The antibody Fv studied here covered a surface of strands and loops on a DUF4258 domain-containing protein from a Methanophagales archaeon. On this surface, nonpolar side chains lay among acidic and basic ones. Every structure and every effect on binding described below came from a structure prediction model, so each is a presumably sensible estimate and none was measured.

The target sequence was: MLTETIVDRFNREIRFTRERWDYIVSKRPIMSEYKNQFIDTIKEPELIKTSVYDPEVVLYYKHFKNILGGKYMVTVIKMNTDRFVLTGYISDRIKEGDVIWRKD

The starting design was: VH: QVQLVQSGAEVKKPGSSVKVSCKASGYSFTGSIMNWVRQAPGQGLEWMGRIKPADGSTDYNGKFKGRVTITADKSTSTAYMELSSLRSEDTAVYYCARDRQAIEAIAYWGQGTLVTVSS VL: DIVMTQTPLSLPVTPGEPASISCRSSKSLLKSRDMTALYWYLQKPGQSPQLLIYQVSNRLSGVPDRFSGSGSGTDFTLKISRVEAEDVGVYYCAQGLELPWTFGGGTKVEIK

Structure prediction before any mutation:
Amino acid sequence: MLTETIVDRFNREIRFTRERWDYIVSKRPIMSEYKNQFIDTIKEPELIKTSVYDPEVVLYYKHFKNILGGKYMVTVIKMNTDRFVLTGYISDRIKEGDVIWRKD
Amino acid sequence: QVQLVQSGAEVKKPGSSVKVSCKASGYSFTGSIMNWVRQAPGQGLEWMGRIKPADGSTDYNGKFKGRVTITADKSTSTAYMELSSLRSEDTAVYYCARDRQAIEAIAYWGQGTLVTVSS
Amino acid sequence: DIVMTQTPLSLPVTPGEPASISCRSSKSLLKSRDMTALYWYLQKPGQSPQLLIYQVSNRLSGVPDRFSGSGSGTDFTLKISRVEAEDVGVYYCAQGLELPWTFGGGTKVEIK
């Protein structure tokens, strides 16, 4: 299978495989409708925060009016030297964690 | 959470070598990059080199002309910096310092190891 | 190697007053569209350096909002809006665009 790499706003390559997307969709079927928004959130996030449980895990946030009347897309990434997507979901809320980047 | 604990102070004669250790804990040793930075007494900061423990790859400051060797032991989560052919101007505090990949910056610093080179 | 030049070398300040530190690089530190590889560190007396500000203007968690960074290209500034006693130490700018990392010569901020 082809391995996808998404280049984020900071020119960092994030590994994101078809198998990982299928897993995300299997856990949260609604995500299948919003793959473009998921990818866009990696490319053009509005807010990046650390996980309170693992500072090498970061959450990319972007708000979309066309997701259930206005929700955040949340992409969860492991930020090792080998950067990769862990999971993703849609949320009303921004979790606690340290802000490491915010769009002005 | 992230802790970098370095070996103790050393007194060395010119022409000898020193090997400083840096034991990492709190996060993935192999998921990060370890840097070495020194500071001569009353002076600024000087980057010496770095290692990526996952594959052992290194980058060195050419100023040291091959006198620096940086290694890592994945089984003990410990990085090492060896400086050979010591001179009095190598007297400094030597820091290990870990990158934080999300911000692409040297972010977590060890306590420093004073190496004194005197005849 | 990229040369980093800081001014002033010494900055005595009265508590509660503002402070400003200038950093200039020998070439542009722009790495990508919204990423400039300029960092600010503080070394308090007897301590290791600590990161304050990354990528020009982003405060690390726990850094008070009285610290602000600005600039672009080759010219950068760290400002402290109201200096407190705990802010004393040596401030360093650093570039992470190219290896070797290089640091400014430092600015010693002290109370007086």

Binder residues are labelled HC (heavy chain) or LC (light chain), and numbering is sequential along each chain. In the starting model, CDR-H3 supplied salt bridges from HC R98 to target E56 and from HC E104 to target R83. HC Q101 lay along target M79, N80 and T81, while HC A102 touched target M79 and made a backbone hydrogen bond to target R12. HC G31, I33 and K52 gathered around target T81, and HC Y27 rested on target P55. LC R33 and D34 paired with target E44 and R9 respectively, and LC Y54 and S61 met target I100 and D98. Each trial was compared with the incumbent, the best design up to that point.

## Trial 1: HC R100Y

The CDR-H3 mutation HC R100Y was predicted to destabilize the complex. The arginine had only grazed target T50 and P55, and the tyrosine variant could not be placed reliably. Losing a flexible, charged side chain may have mattered, but such slight contacts did not explain the result. The starting design remained the incumbent.

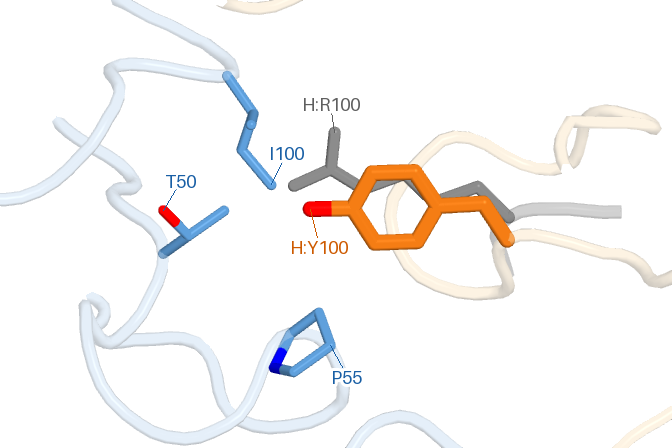
HC R100Y is shown near target T50, P55 and I100, with the old side chain in gray, the new one in orange and target residues in blue. Each close-up shows one of several predicted models, with close polar atoms joined by dashes; a bond that most other predictions lack is treated as absent in the text.

## Trial 2: HC R98K and Q101I

With HC R98K and Q101I together, predicted binding was improved. The lysine preserved the salt bridge to target E56. The isoleucine lay against target E56, M79 and N80 and made a backbone hydrogen bond to E56. HC A102 gained a similar bond, HC R100 bonded to the backbone of target P55, and LC M35 reached target F10, although HC Y27 lost its contact with target P55. A branched, nonpolar residue may have seated CDR-H3 more favorably, but neither mutation was tested alone. Both were carried forward.

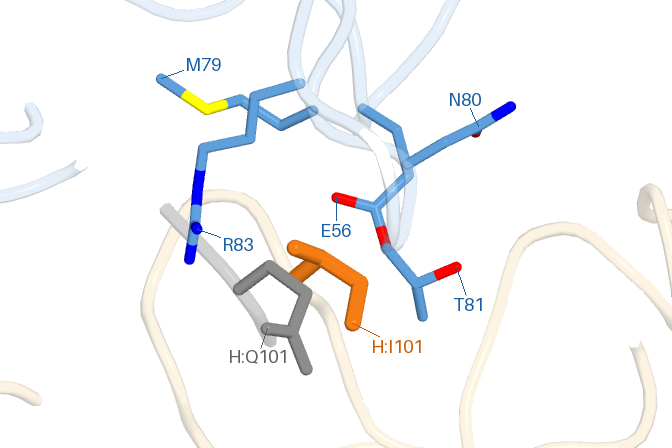
HC Q101I is shown with target E56, M79, N80, T81 and R83.

## Trial 3: HC A102L

Computed binding went down sharply with HC A102L. The alanine had sat against target M79 while its backbone bonded to target E56, whereas the leucine variant yielded no dependable binding geometry. Leucine plausibly fitted poorly where the loop ran so close to the target, and the alanine was kept.

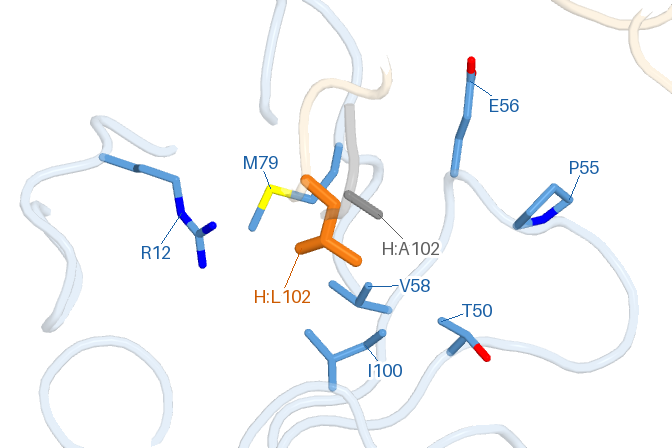
HC A102L is shown among target residues including R12, E56, V58 and M79.

## Trial 4: LC Y54F

The framework mutation LC Y54F ranked higher and entered the incumbent. In the preceding model, the tyrosine had leaned on target I100 and hydrogen bonded to the backbone of target V99. Phenylalanine gave up that bond and kept the packing, which suggested that the nonpolar ring was the useful part. A partly buried hydroxyl does not always repay the cost of leaving water.

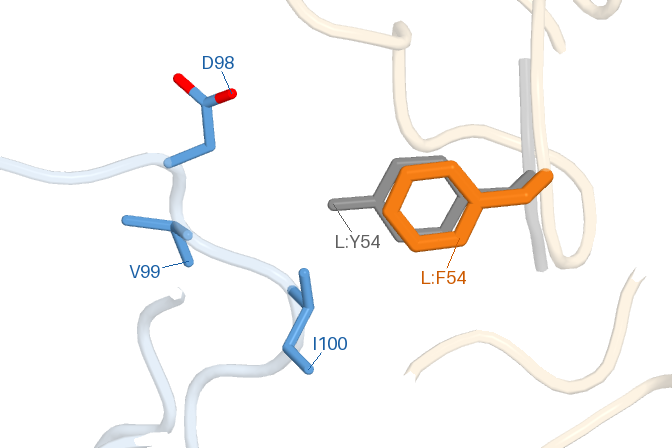
LC Y54F is shown beside target D98, V99 and I100.

## Trial 5: HC I103V and LC D34I

Combining HC I103V with LC D34I was predicted to destabilize the complex greatly, and neither was retained. The shorter valine lost the contact that HC I103 had made with target I100. LC D34 had formed a salt bridge with target R9 and lain against target W101, whereas isoleucine merely brushed target F10 and W101. The backbone bonds from HC I101 and A102 to target E56 also disappeared. Both lost packing and lost charge pairing were plausible causes, and their shares could not be separated.

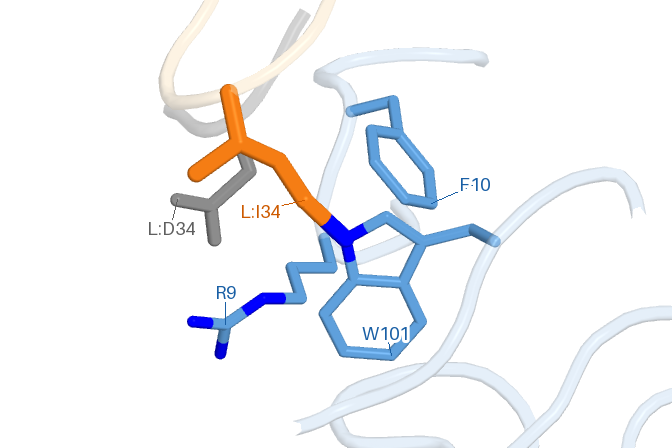
LC D34I is shown with target R9, F10 and W101.

## Trial 6: HC K52V and LC S32R

The design carrying HC K52V and LC S32R ranked far lower and was discarded. Valine did not maintain the lysine's contact with target T81. LC S32 had touched target F10, and the arginine added a hydrogen bond to that residue's backbone and spread over target N11 and R12. This also brought its positive charge close to that of target R12. Repulsion may have outweighed the added contacts, although the loss at target T81 and the broken bonds from HC I101 and A102 to target E56 could also have contributed.

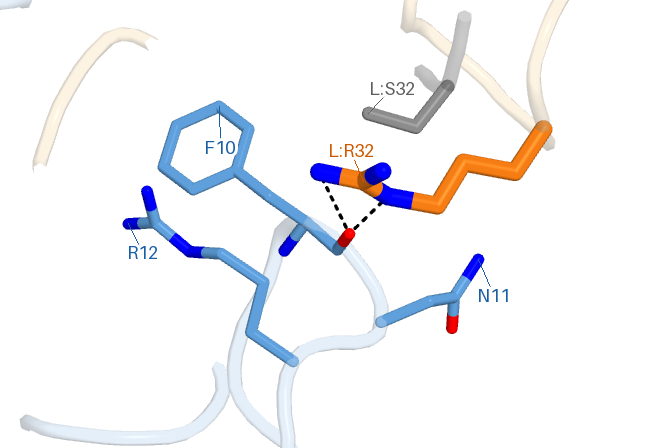
LC S32R is shown with target F10, N11 and R12.

## Trial 7: LC N58T

Computed binding went up with LC N58T in CDR-L2, and this design became the incumbent. Both asparagine and threonine made only glancing contact with target V99 and I100. The threonine methyl group may have suited these nonpolar neighbors, but the contacts showed no clear reason for the gain.

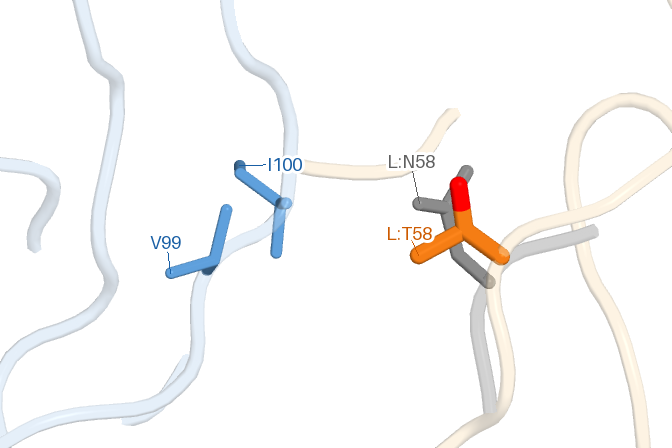
LC N58T is shown near target V99 and I100.

## Trial 8: LC L60H

Predicted binding was essentially unchanged by LC L60H. Neither side chain engaged the target consistently. Hydrogen bonds appeared elsewhere, from HC R100 to target T50 and from the HC A102 backbone to target R12, but they brought no evident benefit and the incumbent stood.

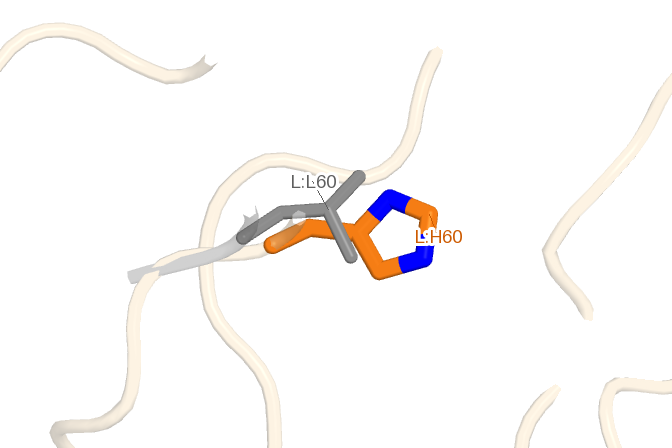
LC L60H is shown with no target residue close enough to be drawn.

## Trial 9: HC A54D, S57D and D99L with LC L60H

HC A54D, S57D and D99L, together with LC L60H, were predicted to stabilize the complex, and all four were carried forward. HC position 99 skimmed target E56 both before and after mutation, and the other three made no lasting contact. Elsewhere, HC E104 gained a salt bridge to target R12, and LC T58 settled against target I100. Removing a negative charge near target E56 may have helped. Because LC L60H had been neutral alone, the gain probably involved the HC mutations, but it could not be assigned to any one of them.

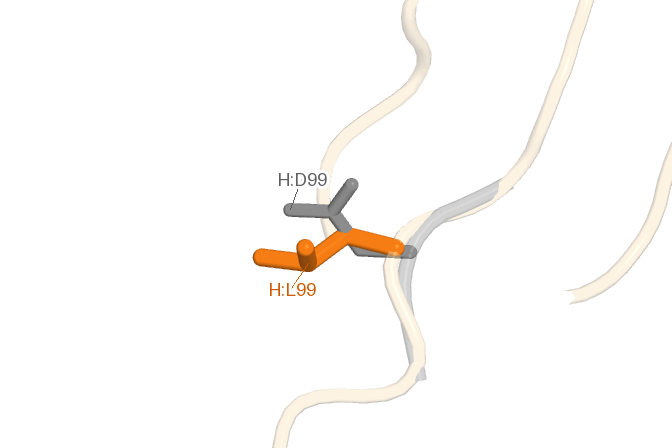
HC D99L is shown without target residues, as none lay near enough to draw.

## Trial 10: HC R100Y, I101Y and A102I with LC R33E

Predicted binding was greatly reduced by HC R100Y, I101Y and A102I combined with LC R33E. HC Y100 lost the hydrogen bond to target P55, and HC Y101 still covered target M79, N80 and T81 but no longer bonded to target E56. HC I102 touched target E56, V58, M79 and I100, yet its backbone bond shifted from target E56 to R12. Charge reversal at LC position 33 removed the salt bridge to target E44 without creating one to target R9. The contacts gained in trial 9 vanished, as did that between HC I33 and target T81. Broader nonpolar packing apparently could not offset these losses, and the incumbent was kept.

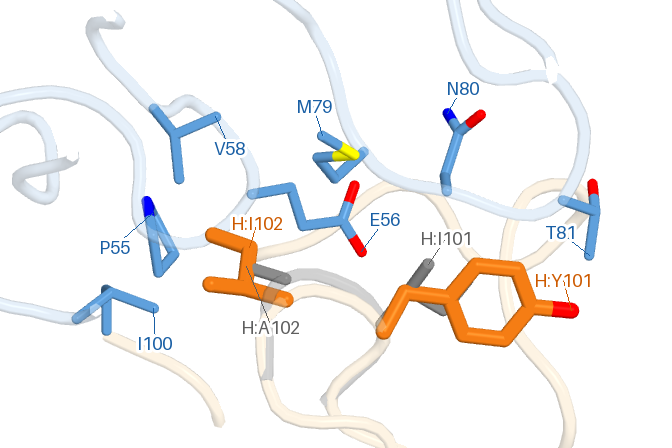
HC A102I and I101Y are shown with target residues including E56, V58, M79, N80, T81 and I100.

## Trial 11: HC I101P and LC R33K

HC I101P paired with LC R33K ranked far below the incumbent, which stayed in place. Proline still lay against target E56, M79 and N80, but the backbone bond to E56 was gone, consistent with its lack of an amide hydrogen. LC K33 remained near the positive target R9 while losing the salt bridge to target E44, perhaps because lysine has less reach than arginine. HC I33 also left target T81. Either mutation could have driven the decline.

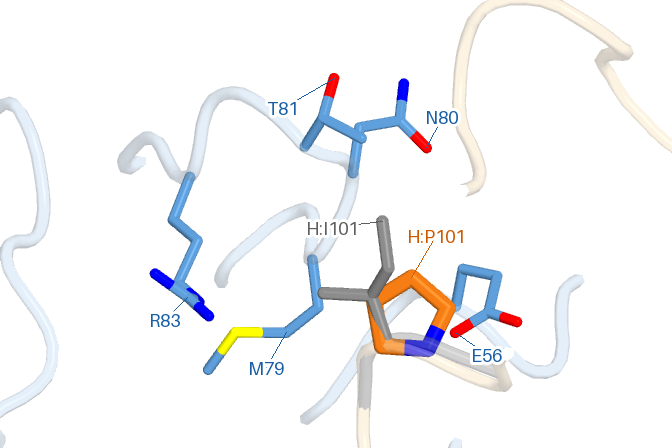
HC I101P is shown with target E56, M79, N80, T81 and R83.

## Trial 12: LC F54H

LC F54H reduced predicted binding, so phenylalanine was retained. Both rings rested on target I100, which pointed to the character of the contact as the likely cause. Histidine and tyrosine are both more polar than phenylalanine, and both had now ranked lower beside this aliphatic side chain.

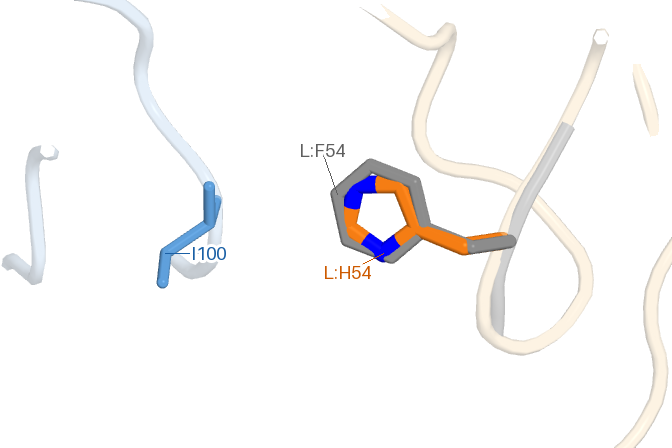
LC F54H is shown beside target I100.

## Trial 13: HC K98R and I101P with LC R33K and L99G

Computed binding fell steeply when HC K98R and I101P were combined with LC R33K and L99G, and none was adopted. HC R98 kept the salt bridge to target E56, and LC position 99 had no stable target contact in either form. As in trial 11, proline forfeited the backbone bond to target E56 and lysine the salt bridge to target E44. This time the proline also left target M79, and HC K52, R100 and A102 lost interactions with target T81, P55 and E56 respectively. The recurrence implicated the shared pair of mutations without distinguishing between them.

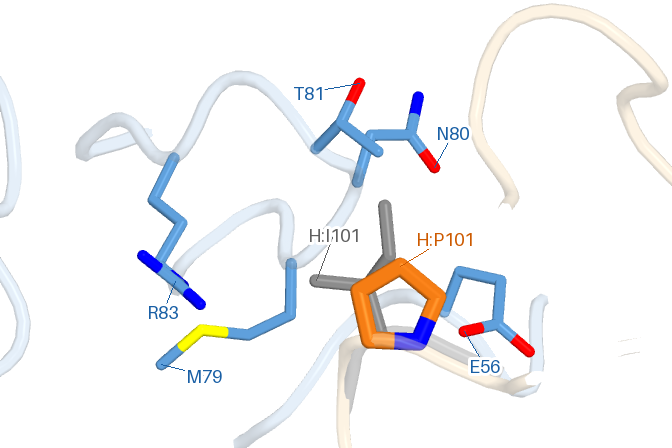
HC I101P is shown in this variant with target E56, M79, N80, T81 and R83.

## Trial 14: HC K52S

HC K52S was predicted to destabilize the complex, and the lysine stayed. It had lain against target T81, with which serine made no sustained contact. Valine had lost the same contact in trial 6, suggesting that this CDR-H2 position needed a long side chain to reach the target loop.

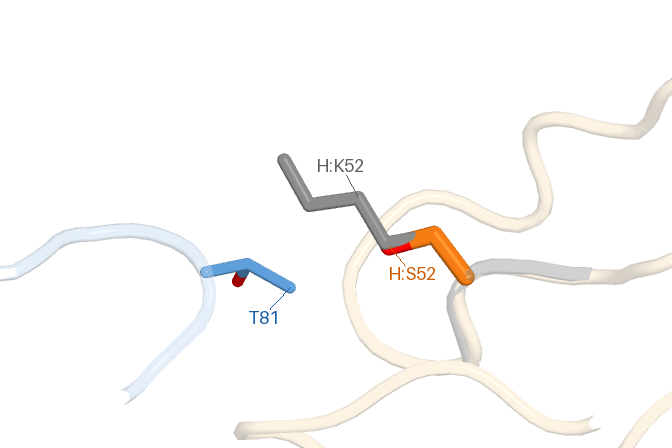
HC K52S is shown near target T81.

## Trial 15: HC Y108V

The HC Y108V design ranked lower and did not replace the incumbent. The tyrosine had lightly touched target P55, and valine lost even that. So marginal a contact was a weak explanation, and the ring may also have supported the conformation of CDR-H3.

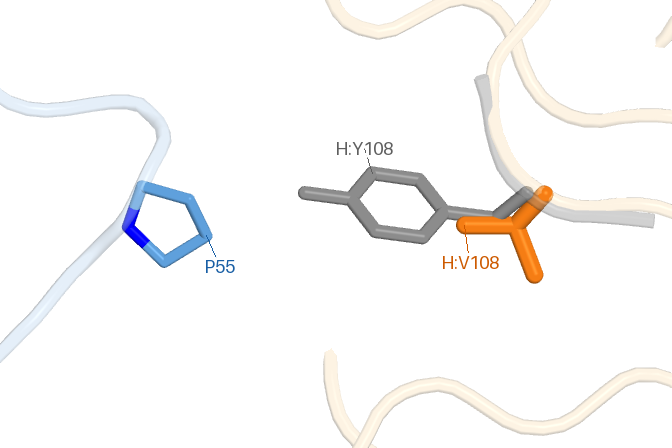
HC Y108V is shown near target P55.

## The final design and the target's preferences

The best design overall was that of trial 9, which ranked far higher than the start and had a confidently predicted interface. It carried HC A54D, S57D, R98K, D99L and Q101I, and LC Y54F, N58T and L60H.

Its sequence was: VH: QVQLVQSGAEVKKPGSSVKVSCKASGYSFTGSIMNWVRQAPGQGLEWMGRIKPDDGDTDYNGKFKGRVTITADKSTSTAYMELSSLRSEDTAVYYCAKLRIAIEAIAYWGQGTLVTVSS VL: DIVMTQTPLSLPVTPGEPASISCRSSKSLLKSRDMTALYWYLQKPGQSPQLLIFQVSTRHSGVPDRFSGSGSGTDFTLKISRVEAEDVGVYYCAQGLELPWTFGGGTKVEIK

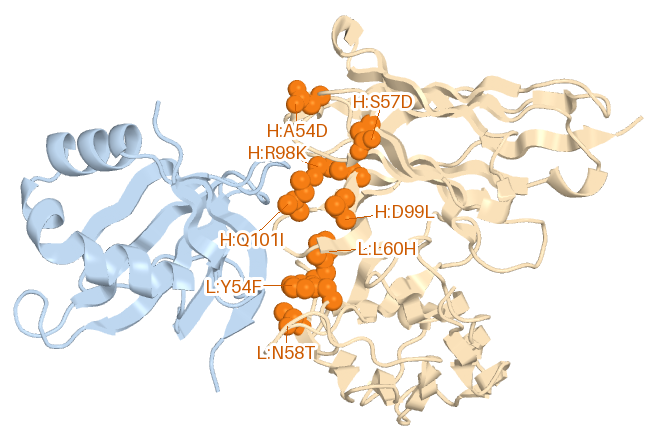
The whole final complex is shown with the target in pale blue, the binder in pale orange and side chains that differ from the start as orange spheres.

The predictions favored a CDR-H3 anchored on target E56 by a positive side chain at HC position 98 and by backbone hydrogen bonds from HC positions 101 and 102. Isoleucine followed by a small alanine suited these positions, both resting on target M79. Around them, HC R100 bonded to target P55, HC I103 met target I100, and the acidic HC E104 paired with target R12 and R83. Target T81 was held by the HC G31 backbone, HC I33 and the long side chain of HC K52.

On the light chain, the predictions favored a nonpolar aromatic ring at LC position 54 and threonine at LC position 58, both beside target I100, with LC S61 bonding to target D98. They also favored keeping LC R33 and D34 opposite target E44 and R9, with LC S32 and M35 against target F10. The single mutations they argued against were tyrosine at HC 100, leucine at HC 102, serine at HC 52, valine at HC 108 and a more polar ring at LC 54. On the less certain evidence of combined mutations, they also disfavored proline at HC 101, added positive charge near target R12, and changes that broke the CDR-L1 salt bridges or the backbone bonds to target E56.